# Tuning a minibinder against a viral four helix bundle

The target was a four helix bundle protein from Salmondvirus, possibly one domain of a larger chain.

Target sequence: MNKLRTQAQARKLWLDFIAFKLELDRVKRPNAAITEMSDKICAMYRAISSEKYKTALKLGEEVLAVSIQYKARYEKDALQFLKLCNLAGEVVRGLKK

Starting minibinder, 63 residues: DLEEFREYVKGMSGDELRRLLAKFIAEGRRLVDEYEKKPSEEIERRLDFIMEMLFIIDRVLNQ

Here is the predicted structure of the unmutated complex.
């Protein structure tokens, strides 16, 4: 597994996700599931940066689980969200080697 | 210094924090694009610093 690539993907994921969350806040549509995902993505990135890959994998799997719940609620709005979920899936696959 | 930055952002309003967050996100995205084209230790250090700033701002916004 390419650890540097996985770290770079996780960094991009969190940057894009926090931008998504910030836009929801700007248009007065904040969402608890998006906040939970953002917190878990941040923790996952920090775990990768600390070479705690088992912890990072657990957090990544939790992000994907929350994404399913959010997807079921907001399926009509979801193109940017689906792109972020795809990137999260890539990070998780990288952590599995 | 990250500790000085933490004290600095504690005095900011929510609107100021959101604007600062947006600025660091934009800079981070530009650096990610540069890194993908031309990886370097200098860009990586700048990204590490940006990510720490983002962590601090986001935590204050979420309380």
């Amino acid at each position: 597994m390419n650890k540097l690539r996985t770290q770079a993907q996780a960094r991009k994921l969190w940057l894009d996700f926090i931008a998504f969350k910030l836009e929801l806040d700007r248009v007065k549509r904040p969402n608890a599931a998006i906040t939970e995902m953002s917190d878990k993505i941040c923790a996952m990135y920090r775990a990768i940066s600390s070479e705690k890959y088992k912890t990072a994998l657990k957090l990544g799997e939790e992000v994907l689980a929350v994404s399913i719940q959010y997807k079921a609620r907001y399926e009509k709005d979801a193109l940017q969200f689906l792109k972020l979920c795809n990137l999260a899936g890539e990070v998780v696959r990288g952590l599995k080697k | 210094d990250l500790e000085e930055f933490r004290e600095y952002v504690k005095g900011m309003s929510g609107d100021e924090l959101r604007r600062l967050l947006a600025k660091f996100i934009a800079e981070g995205r530009r650096l990610v694009d540069e890194y993908e084209k031309k990886p370097s230790e200098e860009i990586e250090r700048r990204l590490d610093f940006i990510m720490e700033m983002l962590f601090i701002i986001d935590r204050v916004l979420n309380q």

The site lay on the target's helices, where W14, L15, I18, A19, L22, C42 and Y45 offered a largely nonpolar surface among charged residues such as R11, D16, K21 and R46. The binder met it with its second and third helices.

Each trial applied one or more replacements to the baseline, the best design up to that point. All structures and outcomes here were predicted by a model, and none was measured in an experiment.

## Trial 1: F55L

Binder F55, on helix 3, rested against target C42 and R46. Predicted affinity after F55L was sharply reduced. Leucine kept C42 but lost R46, suggesting that the ring's reach to the arginine mattered.

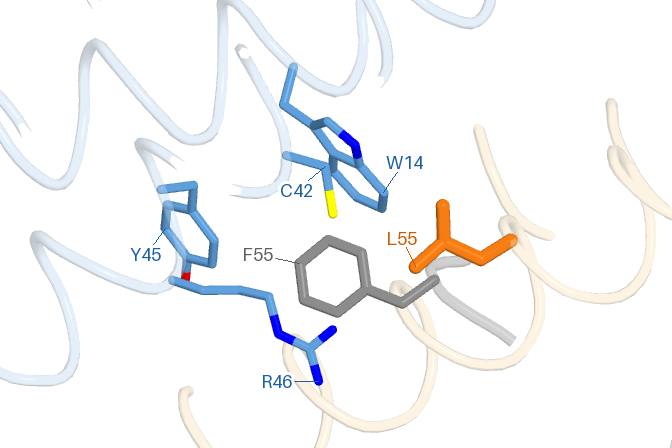
F55L near target W14, C42, Y45 and R46, with the old side chain in gray, the new one in orange and target residues in blue. The close-ups each come from a single predicted structure, whose polar contacts are dashed; the text goes by what most predictions agree on, which may be fewer bonds.

## Trial 2: D48E

Binder D48, on helix 3, only grazed target R11 and Y45. With D48E in place, modelled affinity was maintained. The longer glutamate formed a salt bridge with R11 and a hydrogen bond to Y45, perhaps repaying only the cost of shedding water. It was not kept.

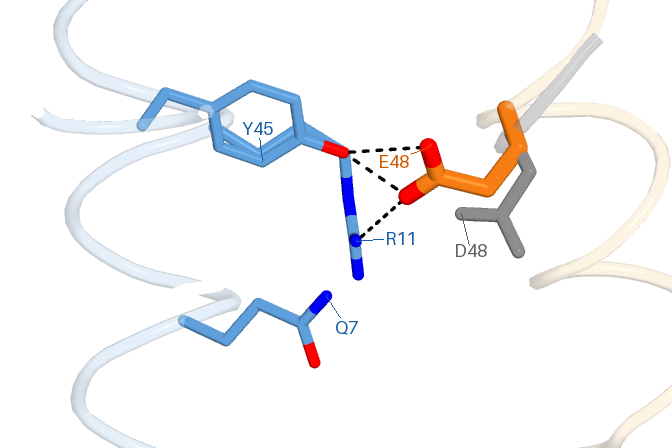
D48E with target Q7, R11 and Y45.

## Trial 3: F55D

F55D put an acid in place of the binder ring that touched target C42 and R46. It probably made no difference to predicted binding, and the baseline stood. Aspartate met target W14 and formed a salt bridge with R46, so charge pairing may have substituted for the ring's packing.

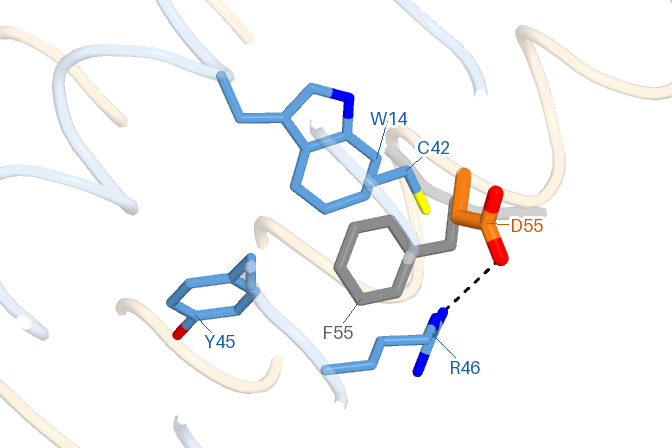
F55D with target W14, C42, Y45 and R46.

## Trial 4: V32N

Binder V32, on helix 2, made only glancing contact with target R11 and L15. Computed affinity after V32N improved, and this design became the baseline.

Asparagine settled against target A8 and R11, hydrogen bonding to the A8 backbone and to R11. Its amide probably helped by making bonds that valine's side chain cannot. Nearby, binder Y35 reached target L4 and binder E36 reached A8, while binder D58 lost target I18.

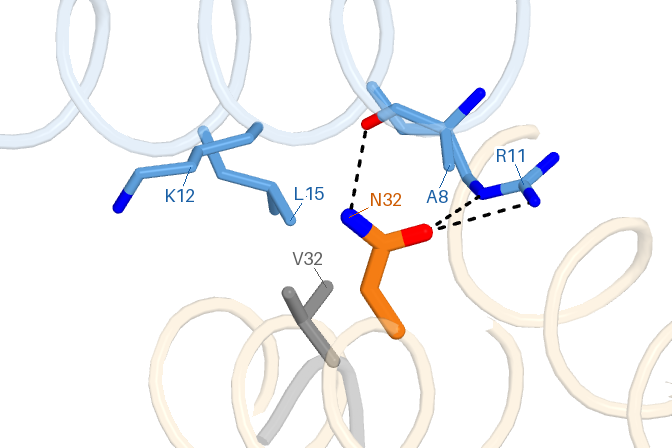
V32N with target A8, R11, K12 and L15.

## Trial 5: R18K/I25L

On helix 2, binder R18 touched target L22 and formed a salt bridge with target D25, while binder I25 lay against target I18 and A19. With R18K/I25L in place, predicted affinity improved, and both replacements joined V32N in the baseline.

Lysine preserved the arginine's contacts, and leucine added target L15 to those of isoleucine. Binder L21 lost target L22, and binder Y35 lost target L4. Better coverage of the nonpolar surface was a plausible cause, but neither replacement was tested alone.

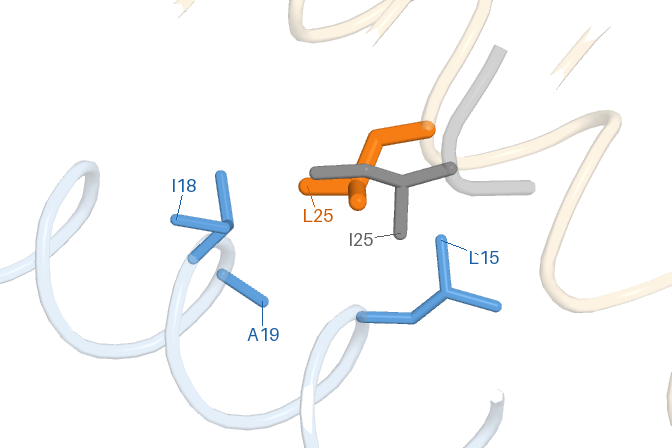
I25L with target L15, I18 and A19.

## Trial 6: F55L

In the new baseline, binder F55 touched target W14, C42, Y45 and R46. The model indicated that F55L probably impaired binding, so it was dropped. Leucine held only W14 and C42, and binder D58 lost W14. The smaller side chain apparently could not span the patch.

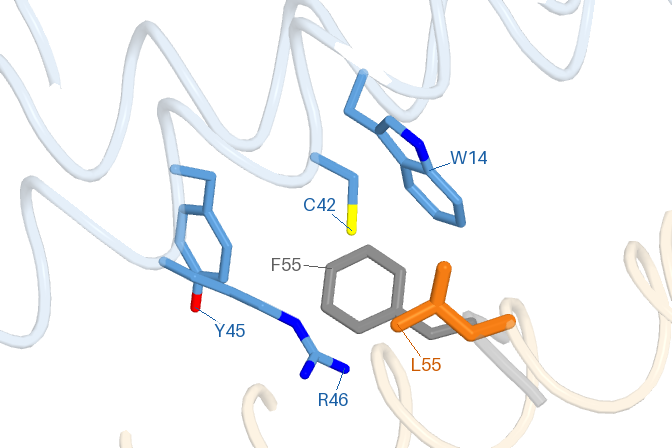
F55L with target W14, C42, Y45 and R46.

## Trial 7: M51R/F55T

Binder M51 lay against target R11, W14, L15 and Y45, a helical turn from binder F55 and its contacts with target W14, C42, Y45 and R46. Predicted affinity after M51R/F55T was reduced, and the baseline stood.

Arginine touched W14, Y45 and R46 but brought its positive charge close to that of R46, while threonine only brushed W14 and R46. Binder N62 also lost its hydrogen bond to target K21. Repulsion, lost packing or both could have been responsible.

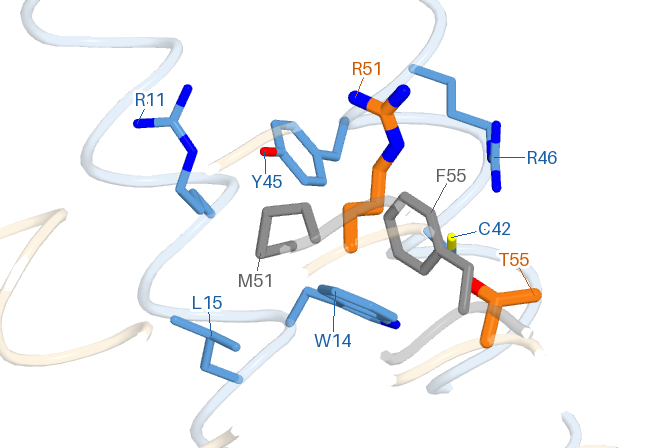
M51R/F55T with target R11, W14, L15, C42, Y45 and R46.

## Trial 8: A22R/R59E

Binder A22, on helix 2, skimmed target L22, and binder R59, on helix 3, had no lasting target contact. With A22R/R59E in place, expected affinity was maintained. Binder L21 regained target L22, but neither new side chain found a firm partner, which may explain the neutral result. Neither was kept.

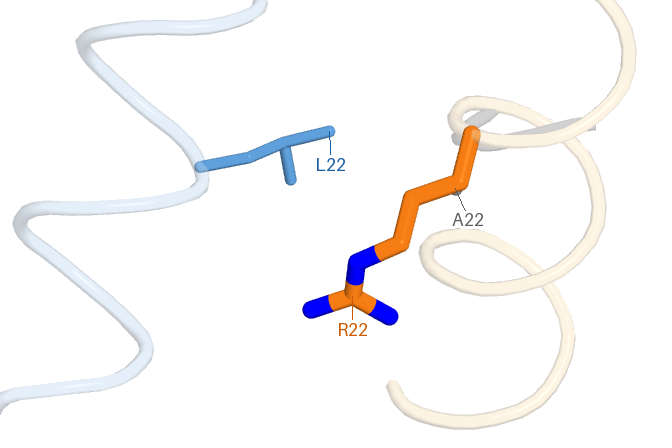
A22R with target L22.

## Trial 9: D48W

Binder D48 now made only faint contact with target Y45. D48W probably made no difference to computed binding and was set aside. Tryptophan formed no stable contact, so its large ring presumably stayed outside the interface.

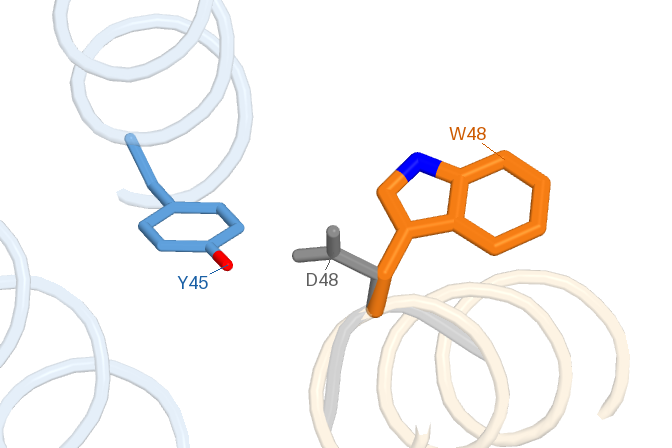
D48W with target Y45.

## Trial 10: L47W/F55M

On helix 3, binder L47 leaned on target R11, and binder F55 covered target W14, C42, Y45 and R46. Modelled affinity after L47W/F55M was greatly reduced, and the pair was discarded.

Tryptophan touched target R11, W14, L15 and Y45 and hydrogen bonded to Y45, but binder M51 lost R11 and L15. The new methionine at 55 kept only W14. Tryptophan may have displaced its neighbor while the ring's patch went uncovered, though these effects were not separated.

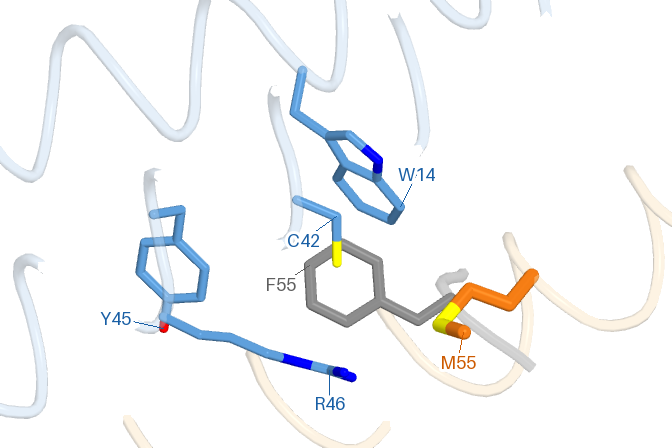
F55M with target W14, C42, Y45 and R46.

## Trial 11: L54A

Binder L54, on helix 3, sat against target W14. With L54A in place, predicted affinity was maintained. Alanine still reached W14, suggesting that leucine's extra bulk contributed little. The baseline kept leucine.

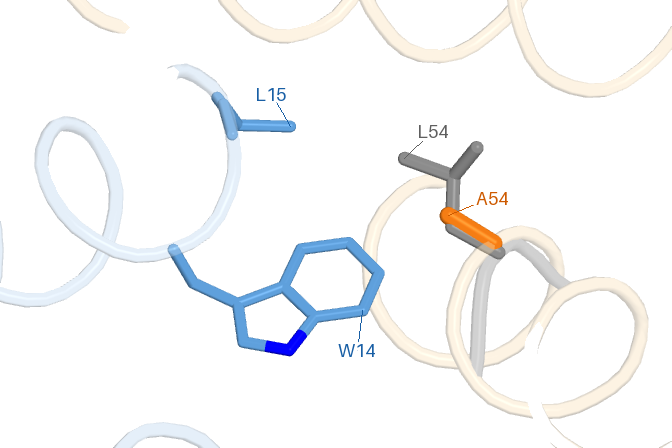
L54A with target W14 and L15.

## Trial 12: R59E

Binder R59 had no persistent partner on the target. On its own, R59E probably left modelled binding unchanged, and it was not adopted. Glutamate found no partner either, so the reversed charge was likely too remote to matter.

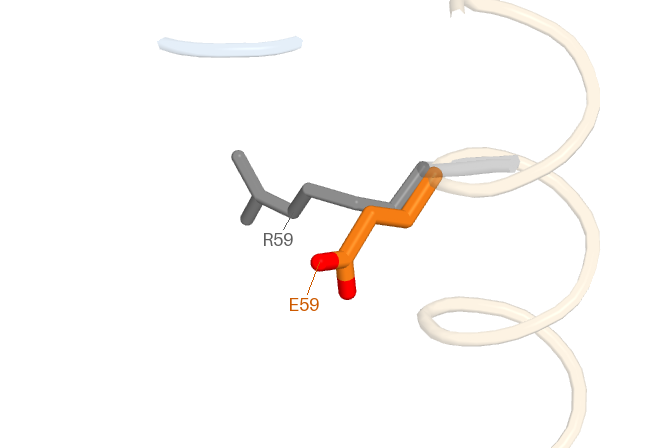
R59E, with no target residue close enough to be drawn.

## Trial 13: F55L/R59E

This pair replaced binder F55, which touched target W14, C42, Y45 and R46, along with the unengaged binder R59. Predicted affinity after F55L/R59E fell steeply, and the baseline stood.

Leucine again gave up Y45 and R46, and glutamate remained unengaged. Binder D58 lost W14, and binder N62 lost its bond to target K21. The single replacements pointed to F55L as the main cause, though the contacts did not clearly explain why the drop exceeded that in trial 6.

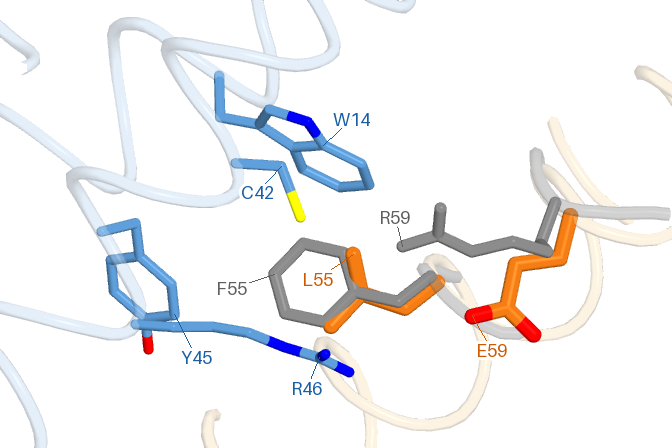
F55L/R59E with target W14, C42, Y45 and R46.

## Trial 14: D33E

Binder D33, on helix 2, made no sustained contact with the target. With D33E in place, computed affinity was maintained. Glutamate made none either, as seemed reasonable for a slightly longer side chain of the same charge. It was not carried forward.

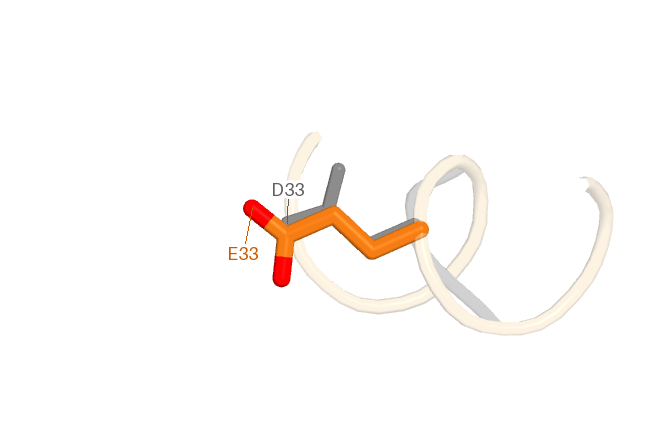
D33E, with no target residue near enough to be shown.

## Trial 15: M51E

Binder M51 nestled among target R11, W14, L15 and Y45. By the prediction, M51E probably impaired binding, and methionine stayed.

Glutamate formed a salt bridge with R11, touched W14 and Y45, and hydrogen bonded to Y45, but it lost L15. Along the helix, binder E52 lost its salt bridge to target R46, binder F55 lost Y45, and binder D58 lost W14. Placing a charge in this largely nonpolar spot likely cost more than the new bonds returned.

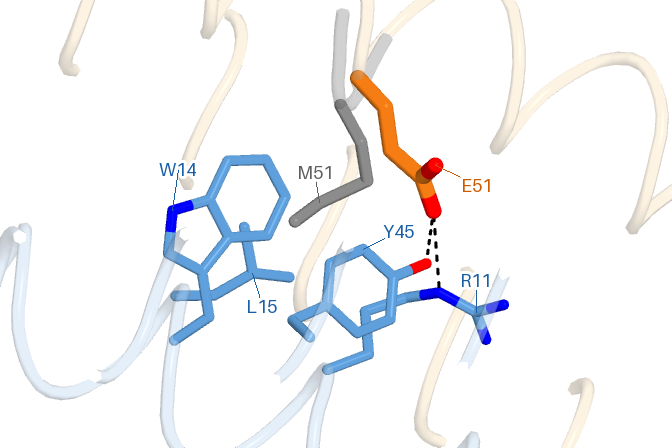
M51E with target R11, W14, L15 and Y45.

## Trial 16: E36A/M51F

Binder E36, on helix 2, touched target A8, and binder M51 touched target R11, W14, L15 and Y45. Expected affinity after E36A/M51F was sharply reduced, and neither replacement was kept.

Alanine lost A8. Phenylalanine retained methionine's partners, but binder F55 lost W14 and Y45, and binder D58 lost W14. The rigid ring may have crowded its neighbors, although E36A could also have contributed.

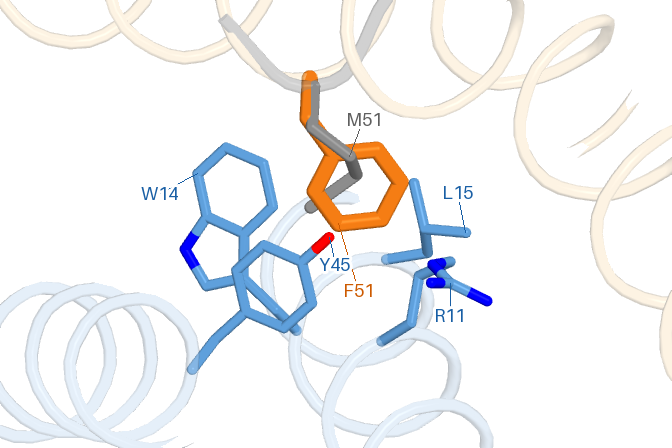
M51F with target R11, W14, L15 and Y45.

## Trial 17: L21A/L25N

On helix 2, binder L21 touched target I18, and binder L25 covered target L15, I18 and A19. With L21A/L25N in place, predicted affinity worsened, and the baseline stood.

Alanine only grazed target L22. Asparagine touched L15 and hydrogen bonded to its backbone, but lost I18 and A19. Together, the replacements probably removed more nonpolar packing than the new bond could offset.

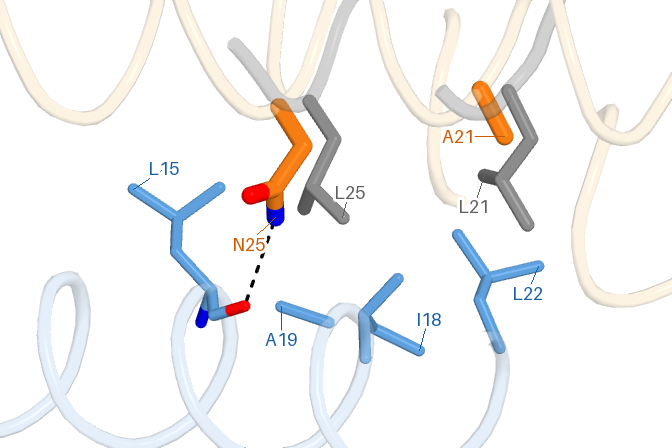
L21A/L25N with target L15, I18, A19 and L22.

## The final design

The best design was the baseline from trial 5, carrying R18K/I25L/V32N. It was predicted to bind better than the start, and its interface was modelled with confidence.

Final sequence: DLEEFREYVKGMSGDELKRLLAKFLAEGRRLNDEYEKKPSEEIERRLDFIMEMLFIIDRVLNQ

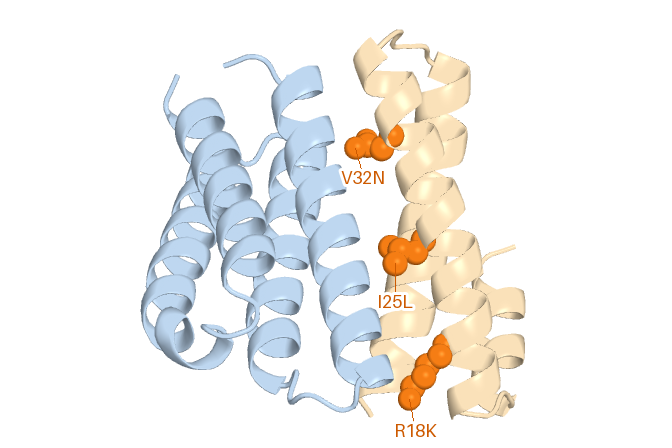
The whole final complex, with the target in pale blue, the binder in pale orange and side chains that differ from the start as orange spheres.

## What this target wants from a binder

On helix 3, the predictions favored flexible, nonpolar methionine at binder position 51, against target R11, W14, L15 and Y45. At 55 they favored a side chain that engaged target R46: phenylalanine did so by packing, and aspartate matched it in the starting design with a salt bridge. Binder E52, D58 and N62 added polar links to target R46 and K21, but were never varied.

On helix 2, they favored asparagine at 32, bonded to target R11 and the A8 backbone, and leucines at 21 and 25 over target L15, I18 and A19. Positive side chains at binder positions 18 and 29 paired with target D25 and D16. Binder positions 22, 33, 48, 54 and 59 tolerated replacements without a gain.

The predictions argued against leucine at 55 and glutamate at 51. Less certainly, because they came in pairs, they also disfavored threonine or methionine at 55, arginine at 51, large rings at 47 or 51, and loss of the leucines at 21 and 25. Designs that gained a polar bond while giving up this central packing were predicted to bind less well.